Engineer: The target, a heavy metal RND transporter from Hyphomicrobiales or possibly one domain of it, is: MPVVTLSARRLSFSLAATALLVTAGVARADIKDYELQLVKAEVNSGDTVVAVRIVNKKTGAPVPDAVVFSKRLDMAPDNMASMVAPLEPAPAAEAGVYGFKTNISHPGRWQLSVAAKLQGETGTLQGRFVVKAVP

The starting nanobody, numbered sequentially along its chain, is: QVQLQESGGGLVQAGGSLRLSCAASGRTFGIESLAWFRQTPGKEREFVAAIFWWDGGTLYADSVKGRLTISRGNAKNTVSLQMNVLKPDDTAVYYCAALALVGGQSVYYWGQGTQVTVSS

Where do they meet?

Analyst: On target strands carrying E35, Q37, R53, V55 and V97, and loops carrying V39, K57 to P62 and A93 to A95. All structures and binding outcomes here are predicted, not measured.

Engineer: In CDR2, binder D55 rests against target V39 and forms a salt bridge with R53, which binder G57 grazes. Is D55→T/G57→L predicted to impair binding?

Analyst: Yes, severely. No dependable pose emerges. Losing the charge pairing or crowding the glycine's space could each be responsible.

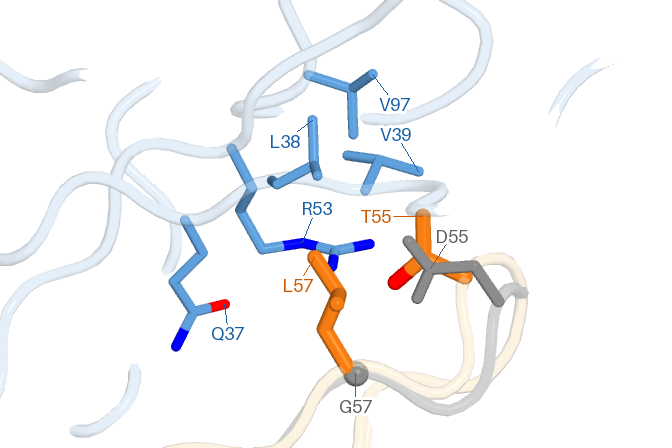
D55→T/G57→L near target V39 and R53, with old side chains gray, new ones orange and target residues blue. These views use one predicted model apiece and draw its polar contacts as dashes; the text counts only contacts that most of the models share.

Engineer: Would G57→R alone, beside target R53, tighten or loosen the modelled grip?

Analyst: Loosen it greatly, leaving the placement uncertain. Arginine may repel R53, or this spot may need glycine's small size and backbone freedom.

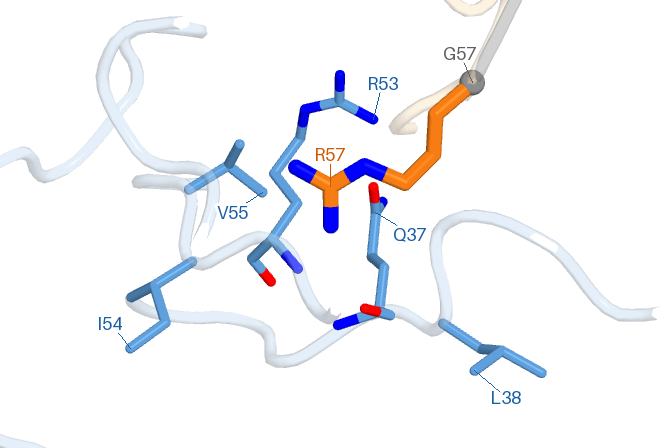
G57→R near target Q37, R53 and V55.

Engineer: D55→I/G57→E changes the same two neighbours of target R53. Is the predicted effect enhancing, neutral or detrimental?

Analyst: Strongly detrimental, with no reliable docking. Moving the acid along the loop evidently fails to compensate. Every position 57 replacement so far adds bulk, which may matter more than charge.

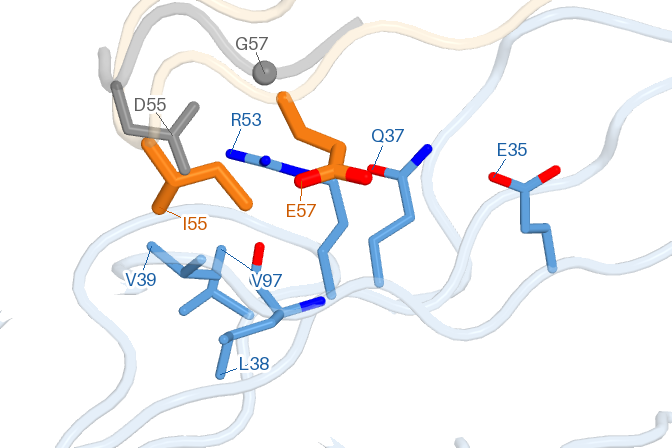
D55→I/G57→E near target V39 and R53.

Engineer: Binder L59 lies against target E35, V55, K57 and G60. Would D55→E/L59→V, also altering the salt bridge residue, bind differently from the reference, our best design so far?

Analyst: Yes, far more weakly in the prediction, and without a settled pose. Both swaps keep their chemical class, so reach may matter: glutamate is longer, valine shorter.

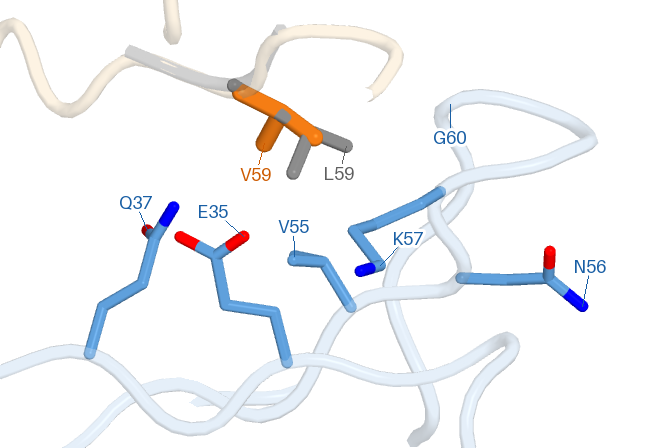
L59→V near target E35, V55, K57 and G60.

Engineer: Binder F52 sits on target R53 and V55, adjoining L59's patch. Does F52→M/L59→Y impair computed binding?

Analyst: Yes, heavily, and the complex is unresolved. Methionine lacks a flat ring to lay against arginine, and tyrosine may overfill leucine's space. Either could explain it.

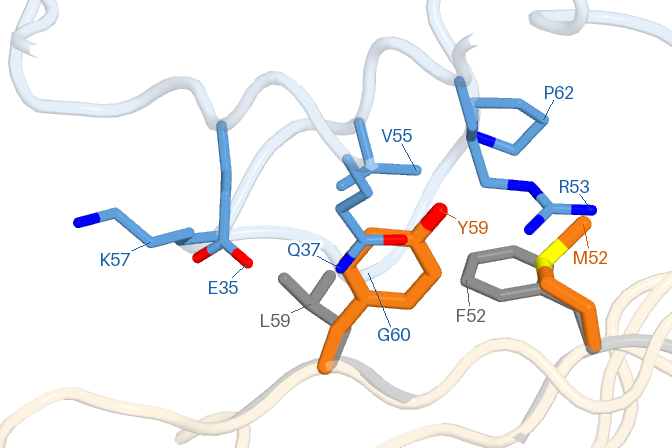
F52→M/L59→Y near target R53, V55, K57 and G60.

Engineer: CDR3's L101 only brushes target A95. Would F52→K/L101→F, also replacing the ring on target R53 and V55, tighten or loosen the predicted hold?

Analyst: Loosen it sharply, with no credible arrangement. Lysine beside R53 is a plausible culprit, though the larger residue at 101 may contribute.

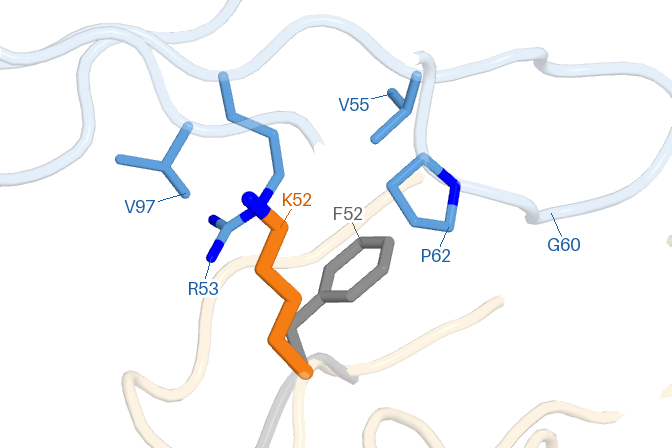
F52→K near target R53 and V55.

Engineer: Binder L99 skims target G60, A61 and P62. How would you classify D55→E/L99→E, which also lengthens target R53's partner?

Analyst: Very detrimental to predicted affinity, with no trustworthy pose. That stretch offers glutamate no positive partner, but D55→E clouds the attribution.

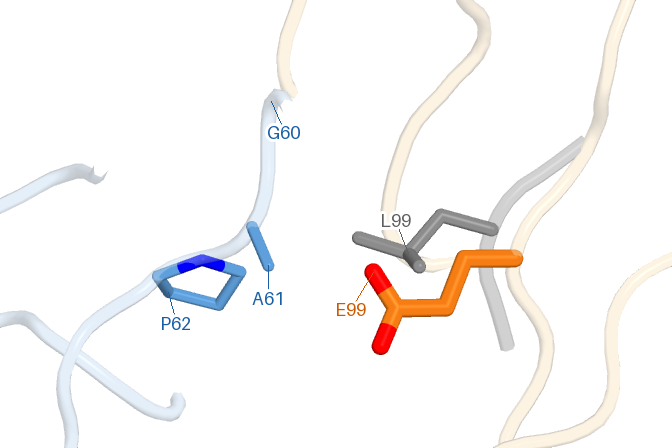
L99→E near target G60, A61 and P62.

Engineer: Would D55→N/L99→I, at those same contacts with target R53 and the P62 loop, bind any differently?

Analyst: Yes, much more weakly, as modelled, and the position is indefinite. Asparagine keeps aspartate's size without its charge, suggesting the charge matters, though isoleucine's branching could also hurt.

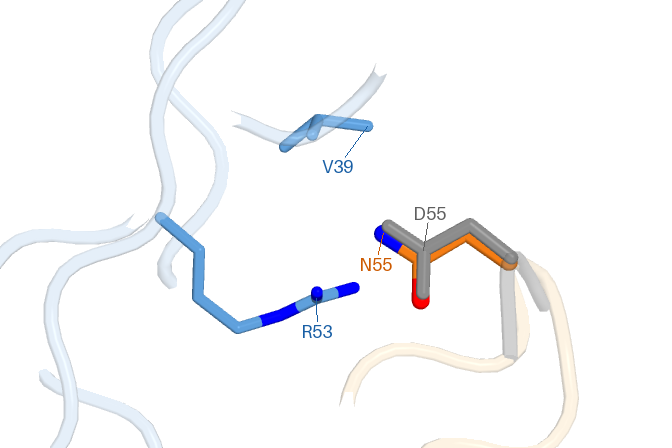
D55→N near target V39 and R53.

Engineer: Binder Y108 hydrogen-bonds to the backbone of target T59. Is L59→I/Y108→F, also reshaping the leucine on target V55, expected to impair binding?

Analyst: Yes, badly. No convincing complex forms. Phenylalanine lacks the bonding hydroxyl and isoleucine branches nearer the backbone, and their effects cannot be separated.

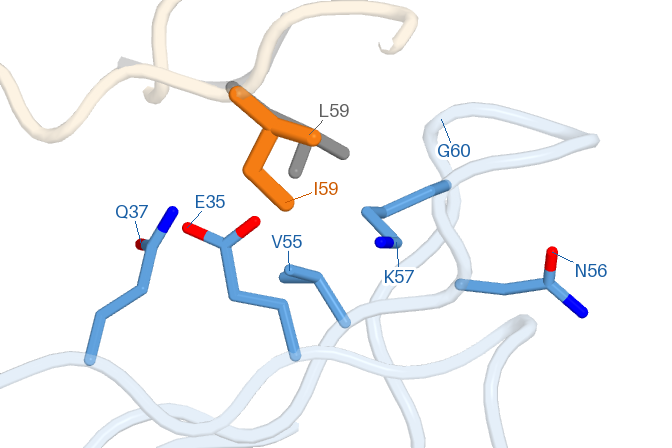
L59→I near target E35, V55, K57 and G60.

Engineer: Would D55→H/L59→D, changing the partners of target R53 and V55, tighten or loosen things?

Analyst: Loosen them drastically, the prediction says, with no clear pose. Histidine cannot supply the negative charge, while aspartate would put one near target E35.

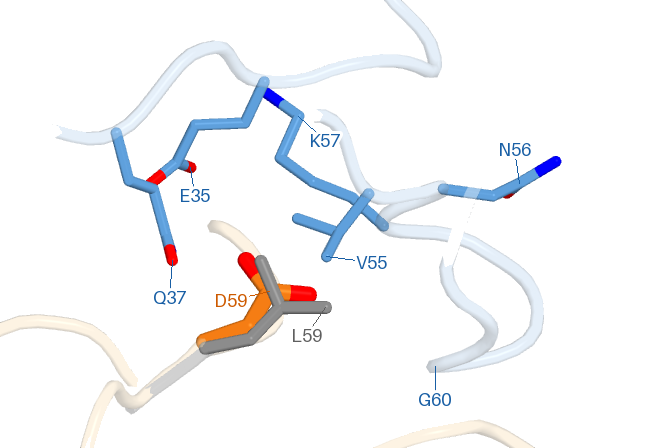
L59→D near target E35, V55 and K57.

Engineer: Binder W54 covers target V39, A93, E94 and V97, while L101 just reaches A95. Is W54→L/L101→V enhancing, neutral or detrimental?

Analyst: Strongly enhancing for predicted affinity, so it becomes the reference. The pose shifts: L54 meets target E94, and V101 settles on A95. Binder E32 now contacts target E94, and L99 presses on P62. Smaller side chains may allow closer seating, but neither swap can take sole credit.

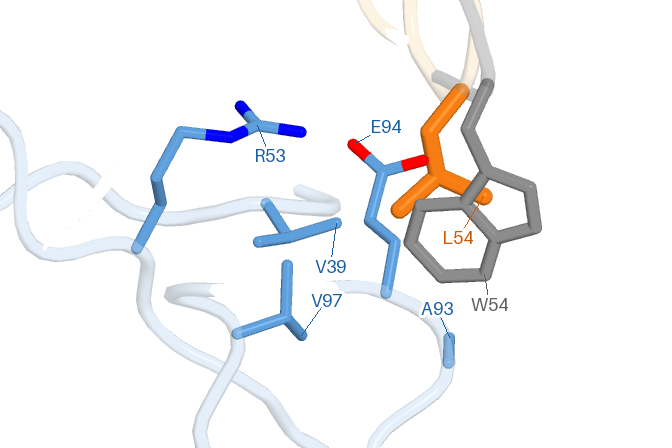
W54→L near target V39, A93, E94 and V97.

Engineer: With binder L99 now on target P62 and D55 still paired with R53, would D55→E/L99→F bind differently from this reference?

Analyst: Yes, far more weakly by prediction, with no secure placement. Glutamate at 55 again accompanies a loss, hinting that charge alone is insufficient, although phenylalanine might crowd P62.

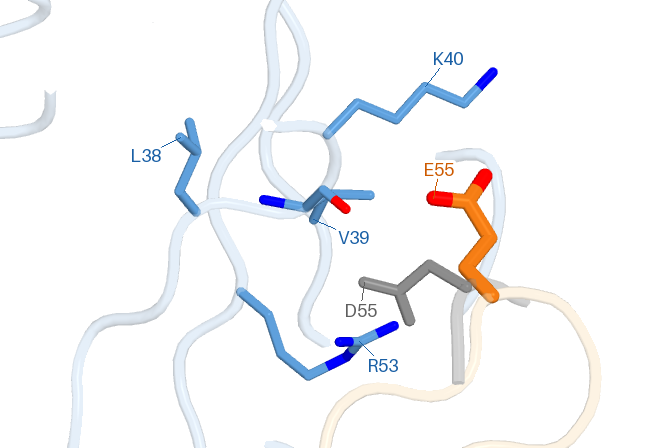
D55→E near target V39 and R53.

Engineer: Binder W53 makes no consistent target contact. Does W53→S impair modelled binding?

Analyst: No, it improves it, and the reference takes on this swap. S53 lightly touches target E94, while binder L54 gains A93 and V97. Removing the bulky ring probably lets its neighbour nestle in.

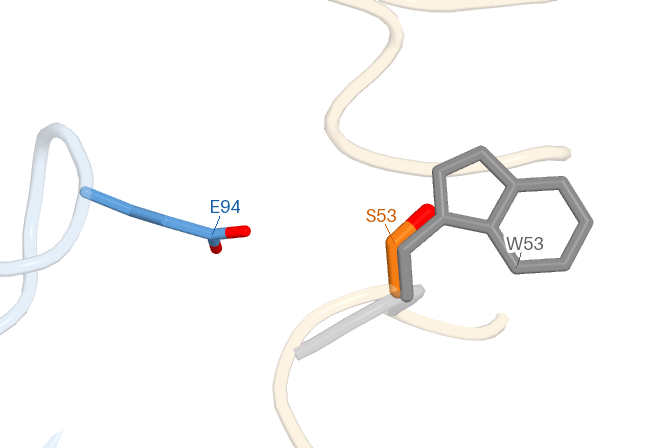
W53→S near target E94.

Engineer: In CDR1, E32 touches target E94, acid against acid, and L34 has no lasting target contact. Would E32→S/L34→M tighten or loosen the grip?

Analyst: Loosen it, in the prediction. The binder docks differently, with S32 grazing target D65 and Q119 and M34 still out of contact. Removing a like-charge pairing does not guarantee a gain.

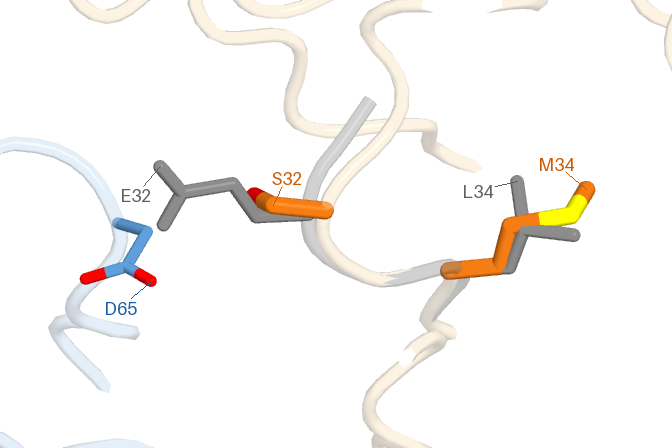
E32→S/L34→M with target D65.

Engineer: How does E32→S alone classify, replacing only that acid beside target E94?

Analyst: Detrimental to predicted binding. The pose again changes, leaving S32 faintly touching target D65 and Q119, so the loss does not require L34→M. E32 may help orient the binder despite its charge.

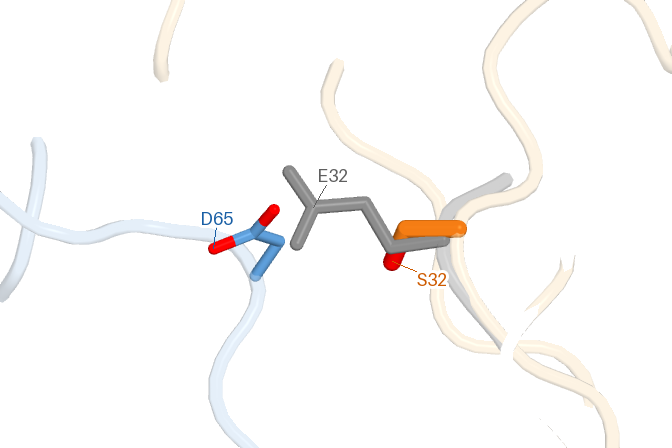
E32→S with target D65.

Engineer: Binder A100 has no stable target contact. Would E32→S/A100→E, again replacing target E94's neighbour, bind differently from the reference?

Analyst: Yes, more strongly as computed, and both swaps join the reference. S32 stays marginally in touch with target E94, while E100 makes no persistent contact. Since E32→S alone loses, A100→E makes the difference in this pairing, though the contacts do not explain how.

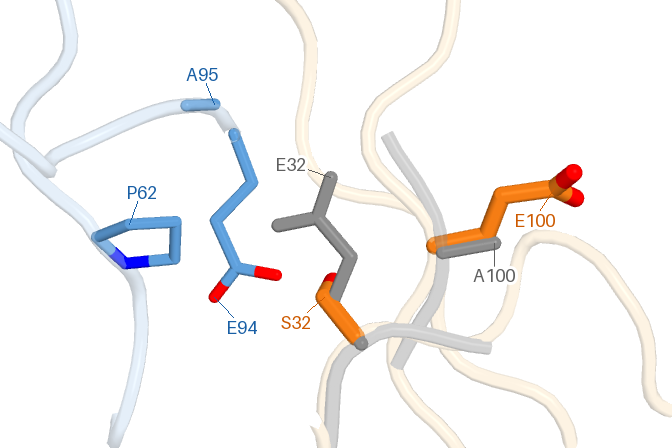
E32→S/A100→E near target P62, E94 and A95.

Engineer: Binder L59 still lies across target E35, V55, K57 and G60. Is L59→E predicted to impair binding?

Analyst: Yes, greatly. The binder relocates, with E59 against target F69 and hydrogen-bonded to T124. Considering the other replacements too, the original patch seems to want leucine's shape as well as its hydrophobicity.

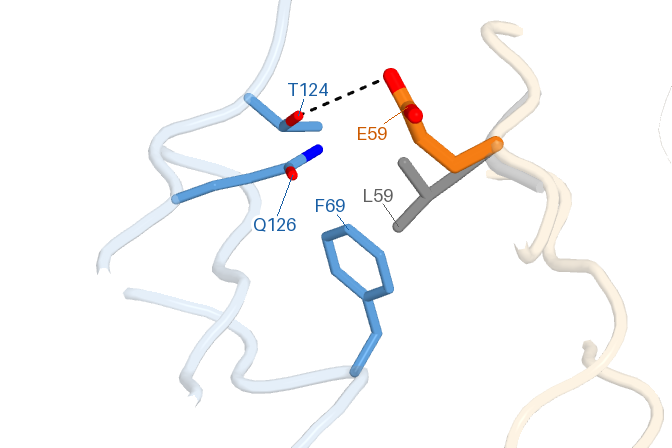
L59→E near target F69, T124 and Q126.

Engineer: Binder F52 contacts target R53 and V55, and D55 contacts V39 and R53. Would F52→Y/D55→A tighten or loosen the expected hold?

Analyst: Loosen it considerably. Y52 keeps the ring's contacts and adds a hydrogen bond to target G60's backbone, and binder L54 gains a backbone hydrogen bond to E94. But A55 only skims target V39, the R53 salt bridge disappears, and so does binder D62's bridge to target K57. Those losses probably outweigh the new bonds.

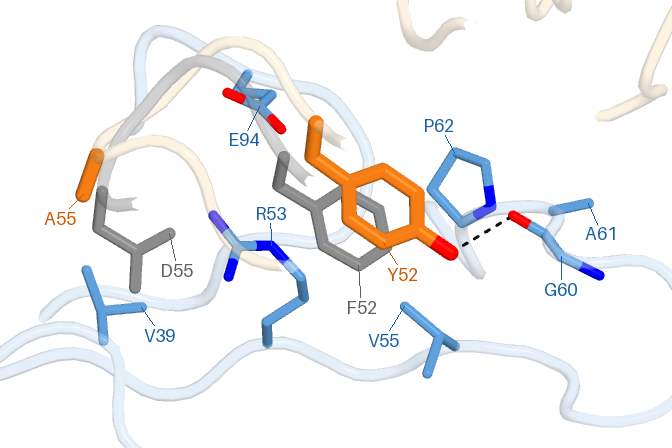
F52→Y/D55→A near target V39, R53, V55 and G60.

Engineer: Which design comes out best overall?

Analyst: The one carrying E32→S/W53→S/W54→L/A100→E/L101→V, predicted to bind far better than the start, with a confidently modelled interface: QVQLQESGGGLVQAGGSLRLSCAASGRTFGISSLAWFRQTPGKEREFVAAIFSLDGGTLYADSVKGRLTISRGNAKNTVSLQMNVLKPDDTAVYYCAALEVVGGQSVYYWGQGTQVTVSS

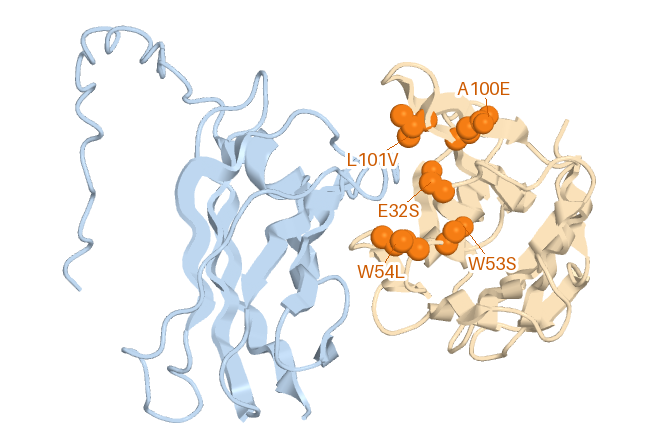
The final complex, with the target pale blue, the binder pale orange and changed side chains as orange spheres.

Engineer: What does this target want from a binder?

Analyst: The predictions favor a largely preserved CDR2 core: F52's ring on target R53 and V55, D55's short acid paired with R53, glycine at 57, T58's backbone bond to target Q37, and leucine at 59. Around it, binder F47 covers target K57 to G60, D62 pairs with target K57, and Y108 bonds to target T59's backbone. Among these positions, only 57 and 59 are tested singly.

Toward target P62 and the A93 to V97 stretch, the predictions favor moderate hydrophobic side chains, binder L54, L99 and V101, with a small serine at 53. They disfavor bulk at 57, an acid at 59, serine at 32 without glutamate at 100, and every tested combination that replaces D55.